Tuning a nanobody against a Treponema Hpt domain

The target is an Hpt domain-containing protein from Treponema sp., possibly just one domain of it: MTIRECYEKSGEDFNEVYERLLSEDRIIRFAIKFFETPEFSELEKALEEKNADAAFRAAHTFKGNALSMGFLVLAQKVSDIVELLRPRPSAEPGLDEALALFKDFKTEYERIKDIFQELQ

The starting binder is a nanobody of 118 residues: QVQLVESGGGLVQAGGSLRLSCAASGSISNIVLMGWYRQAPGKERELVAAIMLSFGATYYADSVKGRFTISRDNAKNTVYLQMNSLKPEDTAVYYCAASPAGRRPTYWGQGTQVTVSS

This is the structural model for those sequences.
Amino acid sequence: MTIRECYEKSGEDFNEVYERLLSEDRIIRFAIKFFETPEFSELEKALEEKNADAAFRAAHTFKGNALSMGFLVLAQKVSDIVELLRPRPSAEPGLDEALALFKDFKTEYERIKDIFQELQ
Amino acid sequence: QVQLVESGGGLVQAGGSLRLSCAASGSISNIVLMGWYRQAPGKERELVAAIMLSFGATYYADSVKGRFTISRDNAKNTVYLQMNSLKPEDTAVYYCAASPAGRRPTYWGQGTQVTVSS
């Protein structure tokens, strides 16, 4: 499967990332690196431990990484989690709501990761 | 919404060095890529170097690899281009660029002239 086919099957816009990165080889290298970073597992662990600060930092970093690689749909899903966890003086973090959204986000992340394992 | 302020251009002898700076301000939270393009007279604007704001990922035009280094100071929202072993072919107007995620337009600086004499 080509890098373009991986993006298209994932429901993401290959041309958006190509206009920014200008090279299929570069996109391939950085996509591999994206799935190697620890922020997904750090987010999962932090939510299991009810550690809102760690969960926020992991989610926020994951969002930035996803945006950079043109995973815009995936970035929006984690953005909803980021906003529930964002520190606010007047409110407690929405840990239960974030964990509920995480289940759908995890399903989508793992689906896309599996598609990119077929990258040639 | 995003302002880019470039500095560090000038006239330099072949083999010399210059350091360009680009400070970004405004609504910068959506910016995912910063970099440098250049345009010589009668030529198309071309990418020189870019840095993704994640992973520490950088990339360069083949013509500048090994001579130019892009770097970032996150605390100052500033990117730098260190240009070493300059050649007359590097003579161009250098533009800072900042690209938001999604299908939104790239922001451009005003440009700074780099002139490399023989």

The site is mostly helical. The binder's CDR1 loop lies against target Arg20, Leu67 and Ser68, its CDR2 covers a patch around target Phe30 and Asn65, and its CDR3 reaches target Asp13, Glu16, Arg20 and Leu67. Numbering is sequential along each chain, with no antibody scheme, and every change is made in the binder. All structures and binding outcomes here are computed, not measured.

Binder Arg103, in CDR3, forms a salt bridge with target Asp13 and rests against Glu16. Is predicted binding lost with Arg103→Tyr? Yes, it declines, and the starting design stays. The tyrosine hydrogen-bonds to target Asp13 and the backbone of Glu16, and lies against these residues and Glu19. Binder Ser54 also gains hydrogen bonding to target Asn65. Tyr103's neighbours are acidic, so a neutral ring is probably a poor substitute for a positive charge.

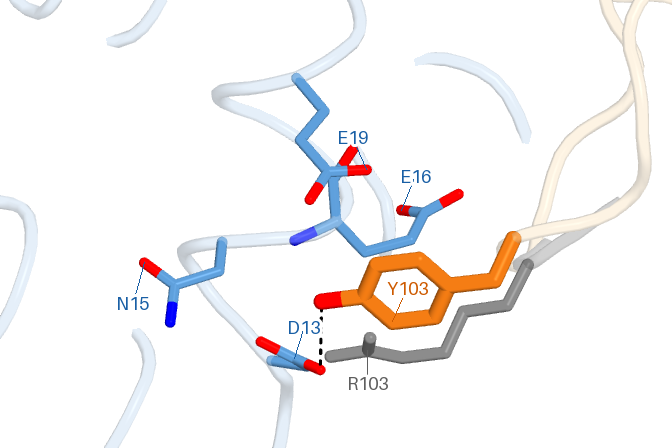
Arg103→Tyr beside target Asp13, Asn15, Glu16 and Glu19, with the old side chain in gray, the new one in orange and target residues in blue. Here and below, any dashes link polar atoms that lie close in one sampled model; the discussion ignores those that don't recur across predictions.

Next door, binder Gly102 hydrogen-bonds through its backbone to target Glu16. Is the Gly102→Pro mutant's predicted binding stronger or weaker? Weaker, so the change is dropped. The proline touches target Leu72, and the bond to Glu16 passes to the backbone of binder Arg103. Proline has no backbone NH to donate and restricts the loop's shape, either of which could explain the cost.

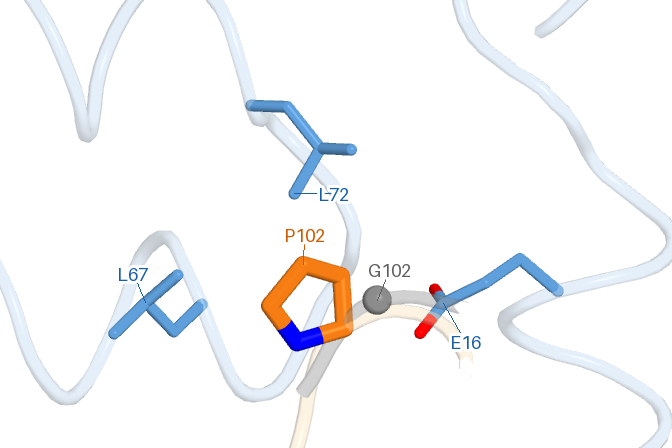
Gly102→Pro with target Glu16, Leu67 and Leu72.

Binder Leu33, in CDR1, leans on target Arg20, while Ala101, in CDR3, meets target Leu67. Is there any predicted binding penalty from Leu33→Ala together with Ala101→Val? Yes, a large one, and neither is kept. The mutant has no reliable placement on the target. One change removes nonpolar bulk and the other adds a branch near the backbone, but their effects cannot be separated here.

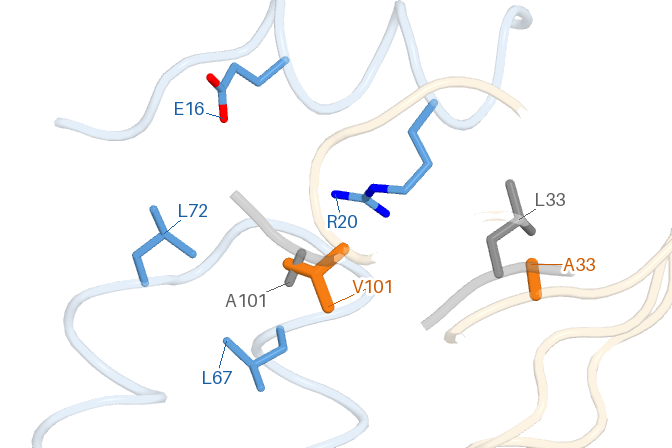
Ala101→Val and Leu33→Ala with target Glu16, Arg20, Leu67 and Leu72.

Ala101→Asn alters only the binder's methyl group against target Leu67. Where does this mutant stand in predicted binding, relative to the starting design? Far behind, and it is discarded. The model cannot settle on a bound arrangement. A plausible reason is that a polar amide gives up water and finds no hydrogen-bonding partner in a leucine side chain.

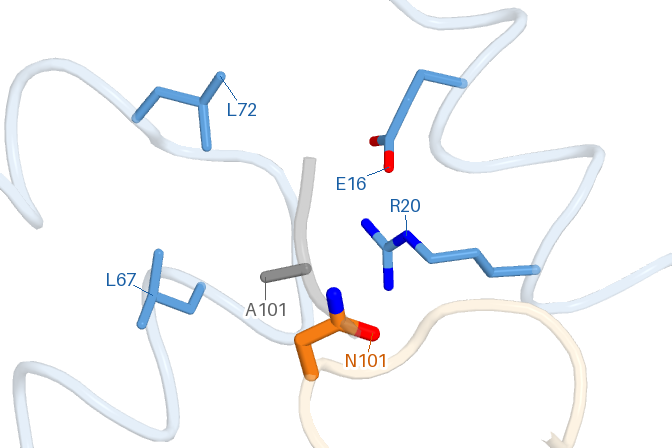
Ala101→Asn with target Glu16, Arg20, Leu67 and Leu72.

Binder Tyr59, in CDR2, hydrogen-bonds to the backbone of target Arg20 and lies against Leu21 and Arg26, while binder Leu33 contacts that same Arg20. Is predicted binding gained or reduced with Leu33→Trp plus Tyr59→Lys? Greatly reduced, so both are set aside. No dependable complex emerges. Tryptophan may crowd the interface, and lysine may be repelled by the target's arginines, but either could be responsible.

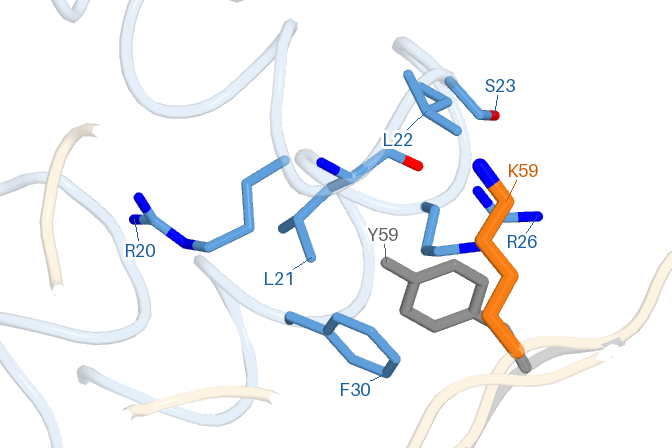
Tyr59→Lys, with the mutant laid onto the earlier design's pose, near target Arg20, Leu21, Leu22, Ser23, Arg26 and Phe30.

Binder Ala57, in CDR2, sits against target Phe30. Would you expect Ala57→Met, combined with Leu33→Ala at the contact with target Arg20, to loosen the binder's hold? Yes, the predicted hold loosens sharply, and the starting design remains. The binder's position again becomes uncertain. Both mutants with Ala33 have fared badly, which casts suspicion on it, though methionine might also be too long for the space beside Phe30.

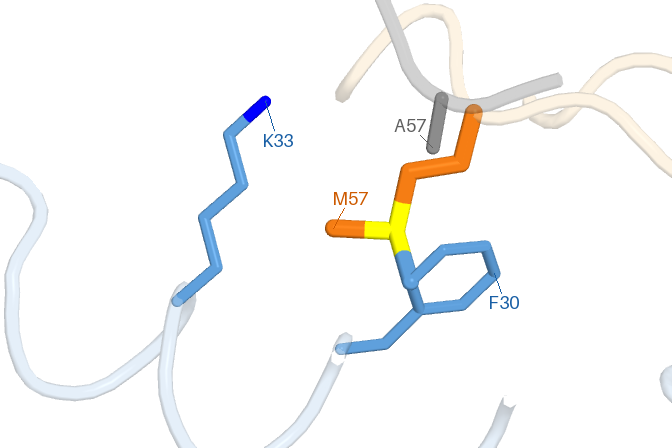
Ala57→Met with target Phe30 and Lys33.

In CDR3, binder Ala101 touches target Leu67, whereas Pro105 makes no consistent target contact. Is predicted binding lost with Ala101→Leu and Pro105→Gly? No, there is a large gain, and this mutant becomes the best design so far. Leu101 still meets target Leu67, and Gly105 has no steady partner either. Elsewhere, binder Leu47 reaches target Arg26, binder Ala57 reaches target Lys33, and binder Ser54 hydrogen-bonds to target Asn65. Binder Val32 loses target Leu67, and binder Tyr59 loses target Leu21. A larger nonpolar side chain and a more flexible loop may reseat the binder, but this mutant alone cannot divide the credit.

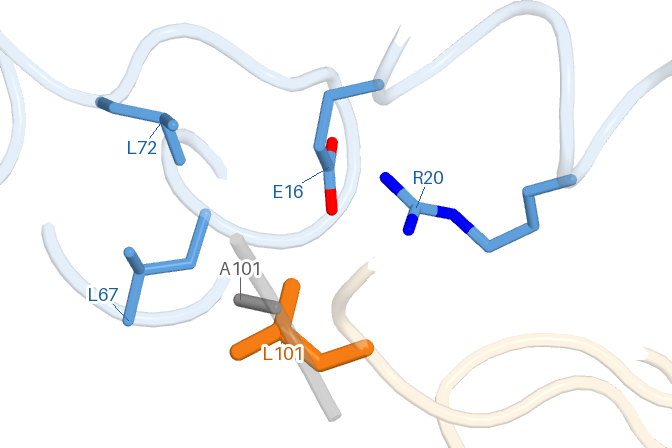
Ala101→Leu with target Glu16, Arg20, Leu67 and Leu72.

Binder Ser99, in CDR3, lies against target Arg20. Compared with the best design so far, is the Ser99→Arg mutant's modelled binding stronger or weaker? Much weaker, so serine stays. The prediction finds no convincing way to dock it. A long, positive side chain beside another arginine probably brings both crowding and repulsion.

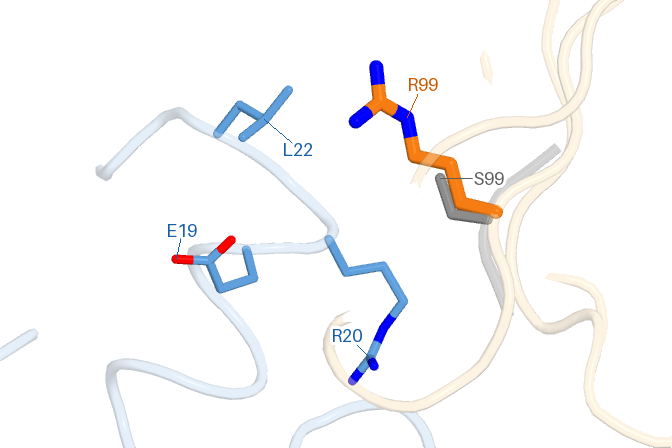
Ser99→Arg with target Glu19, Arg20 and Leu22.

Binder Leu33 now contacts target Arg20, Leu21 and Phe30. Is there any predicted binding penalty from Leu33→Glu? None; it brings a bonus, and the change joins Leu101 and Gly105 in the best design so far. The glutamate lies along target Leu21, Arg26 and Phe30 and forms a salt bridge with Arg26. Binder Tyr37, in the framework, gains a hydrogen bond to that arginine, and binder Tyr59 reaches target Asp25. Meanwhile binder Met52, Ser99 and Gly102 lose contacts with target Leu21, Arg20 and Glu16, respectively. Glutamate likely suits this spot because its carbon stem retains some packing while its tip pairs with a positive charge.

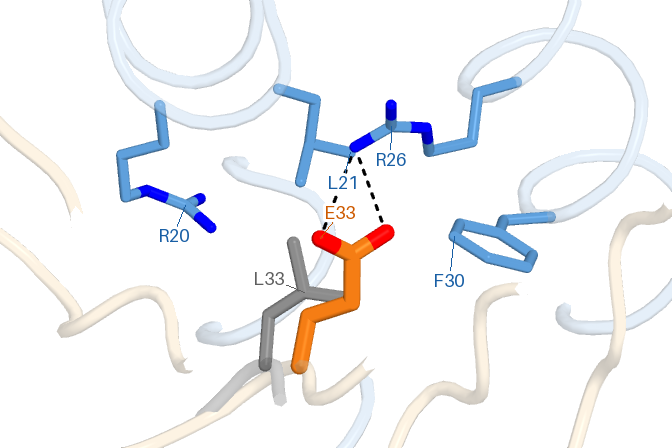
Leu33→Glu with target Arg20, Leu21, Arg26 and Phe30.

Glu33→Ala shortens the binder side chain that spans target Leu21 and Phe30 and pairs with Arg26. Where does this mutant stand in predicted binding against the best design so far? Far behind, so Glu33 is retained. Alanine only grazes target Leu21 and Arg26. Binder Ala50 and Met52 pick up contacts with target Arg26 and Leu21, respectively, and binder Arg103 pairs with target Asp13. These apparently cannot make up for losing both charge and reach at position 33.

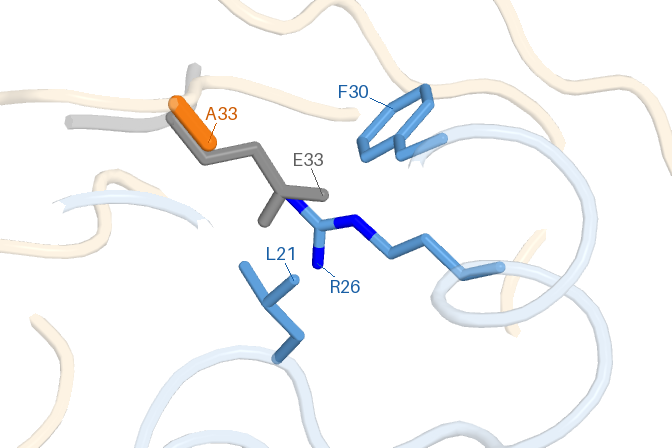
Glu33→Ala with target Leu21, Arg26 and Phe30.

In the best design so far, binder Leu101 only brushes target Glu16, Arg20 and Leu67. Is predicted binding gained or reduced with Leu101→Val? Reduced, and leucine stays. Valine settles against target Arg20, binder Gly102 regains its backbone bond to target Glu16, and binder Arg103 touches target Glu19. These added contacts do not explain the decline. Perhaps the shorter side chain, branched close to the backbone, shapes the loop less well.

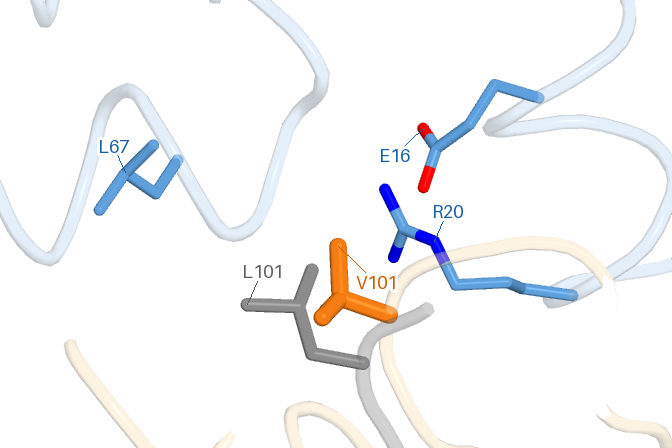
Leu101→Val with target Glu16, Arg20 and Leu67.

Binder Ser54, in CDR2, hydrogen-bonds to target Asn65 and Ser68. Would you expect Ser54→Tyr to loosen the hold? Yes, the modelled hold loosens, and the change is not kept. The ring lies against target Gly64, Asn65 and Ser68, without the hydrogen bonds. Their loss could matter, or the ring could be too bulky for a place so close to the target helix.

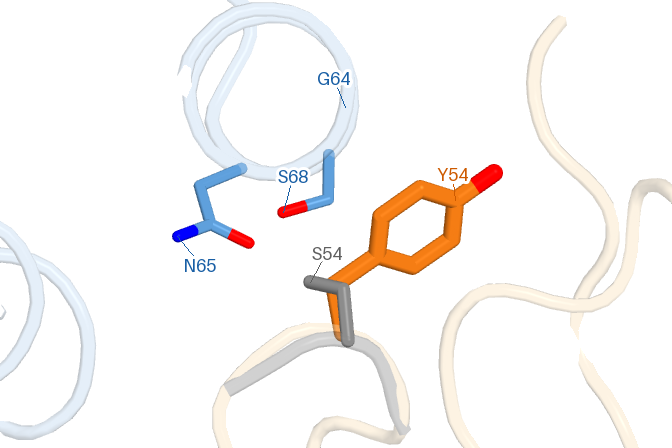
Ser54→Tyr with target Gly64, Asn65 and Ser68.

Binder Glu33 pairs with target Arg26 and contacts Leu21 and Phe30, while binder Gly102 just skims target Glu16 and Arg20. Is predicted binding lost with Glu33→Met plus Gly102→Glu? Yes, it falls steeply, and both are dropped. Methionine touches the same target residues but cannot form the salt bridge. Glu102 finds no lasting partner, and binder Met52 regains target Leu21. The result fits a need for negative charge at position 33, though replacing a flexible glycine with an acid near target Glu16 could also hurt.

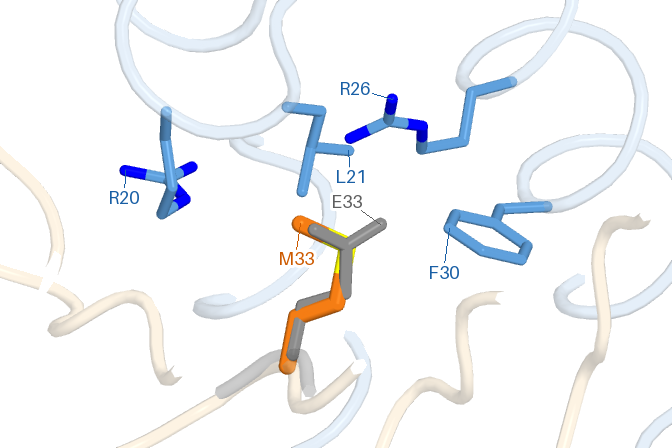
Glu33→Met with target Arg20, Leu21, Arg26 and Phe30.

Leu101→Ala restores the binder's original residue, with Gly105 still present, where leucine lightly touches target Glu16, Arg20 and Leu67. Is predicted binding stronger or weaker? Much weaker, so Leu101 remains. Alanine contacts target Leu67, as does binder Val32, and binder Ser54 gains contacts with target Gly64 and the backbone of Asn65. However, binder Glu33 loses target Leu21 and Arg26, including the salt bridge. Leucine therefore matters in its own right in this design, probably by seating the binder so that contacts elsewhere can form.

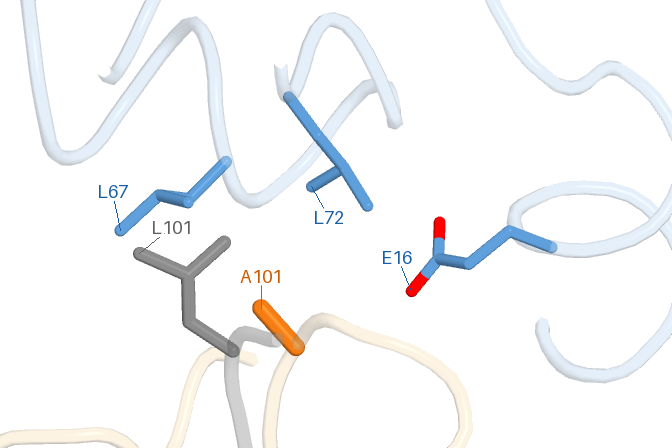
Leu101→Ala, with the old binder laid onto the new pose, near target Glu16, Leu67 and Leu72.

Binder Phe55, in CDR2, nestles among target Phe30, Lys33, Phe34, Thr37, Asn65 and Met69. Is there any predicted binding penalty from Phe55→Asn? Yes, a heavy one, and phenylalanine stays. The mutant has no well-defined binding position. A small polar amide presumably cannot fill this largely hydrophobic pocket as an aromatic ring does.

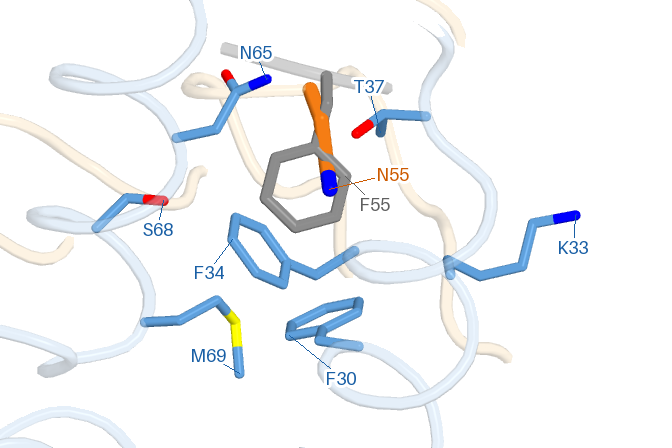
Phe55→Asn, with the mutant laid onto the earlier design's pose, near target Phe30, Lys33, Phe34, Thr37, Asn65, Ser68 and Met69.

Nearby, binder Met52 rests on target Phe30 and Ser68. Where does the Met52→Gln mutant stand in predicted binding, relative to the best design so far? Far behind, so methionine is kept. Glutamine still touches target Phe30 and even hydrogen-bonds to Ser68. The side chains are similar in length, which suggests that burying a polar group beside the aromatic ring costs more than the new bond repays.

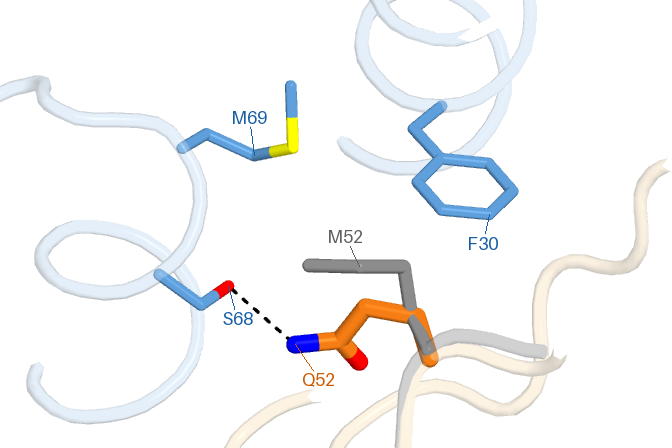
Met52→Gln with target Phe30, Ser68 and Met69.

Ser54→Gly removes the binder side chain that hydrogen-bonds to target Asn65 and Ser68. Is predicted binding gained or reduced? Gained, and the change is carried forward. Glycine makes only faint contact with target Asn65, so its own contacts do not explain the gain. Since serine's bonds prove dispensable, tyrosine's earlier setback more likely reflects bulk. Glycine may give the loop room or let it turn more easily next to binder Phe55.

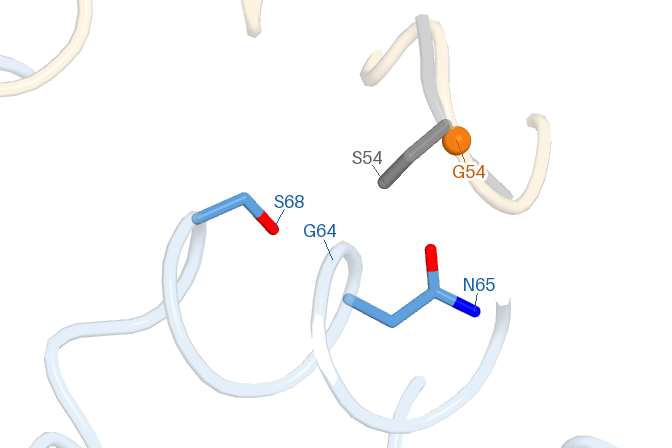
Ser54→Gly with target Gly64, Asn65 and Ser68.

The best design overall carries Leu33→Glu, Ser54→Gly, Ala101→Leu and Pro105→Gly. Its interface is modelled with confidence, and its predicted binding is far better than that of the starting design.

Its sequence is: QVQLVESGGGLVQAGGSLRLSCAASGSISNIVEMGWYRQAPGKERELVAAIMLGFGATYYADSVKGRFTISRDNAKNTVYLQMNSLKPEDTAVYYCAASPLGRRGTYWGQGTQVTVSS

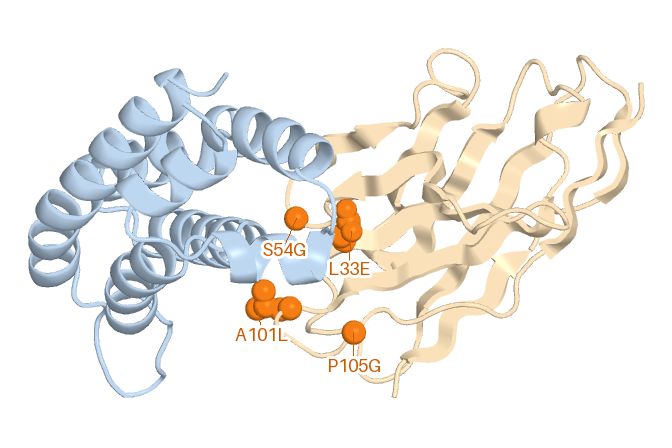
The whole final complex, with the target in pale blue, the binder in pale orange and side chains that differ from the start as orange spheres.

For this target, the predictions favor hydrophobic packing around its Phe30 alongside charge pairing with its Arg26. The binder's CDR2 supplies the packing, with aromatic Phe55 in the pocket and nonpolar Met52 beside it, while tiny Gly54 leaves room near target Asn65. Binder Glu33 supplies the acid for target Arg26, supported by framework Tyr37 and Leu47. Binder Tyr59 covers target Asp25, Arg26, Arg29 and Phe30, and binder Ala57 meets target Phe30 and Lys33, though neither is tested alone.

In the binder's CDR3, the predictions favor leucine at 101 near target Leu67, glycine over proline at 102, and a positive side chain at 103, where arginine ends up paired with target Glu19. The separate value of Gly105 is unknown. They argue against polar amides at binder positions 52, 55 and 101, a bulky ring at 54, arginine at 99, and shortening the side chain at 33 or 101.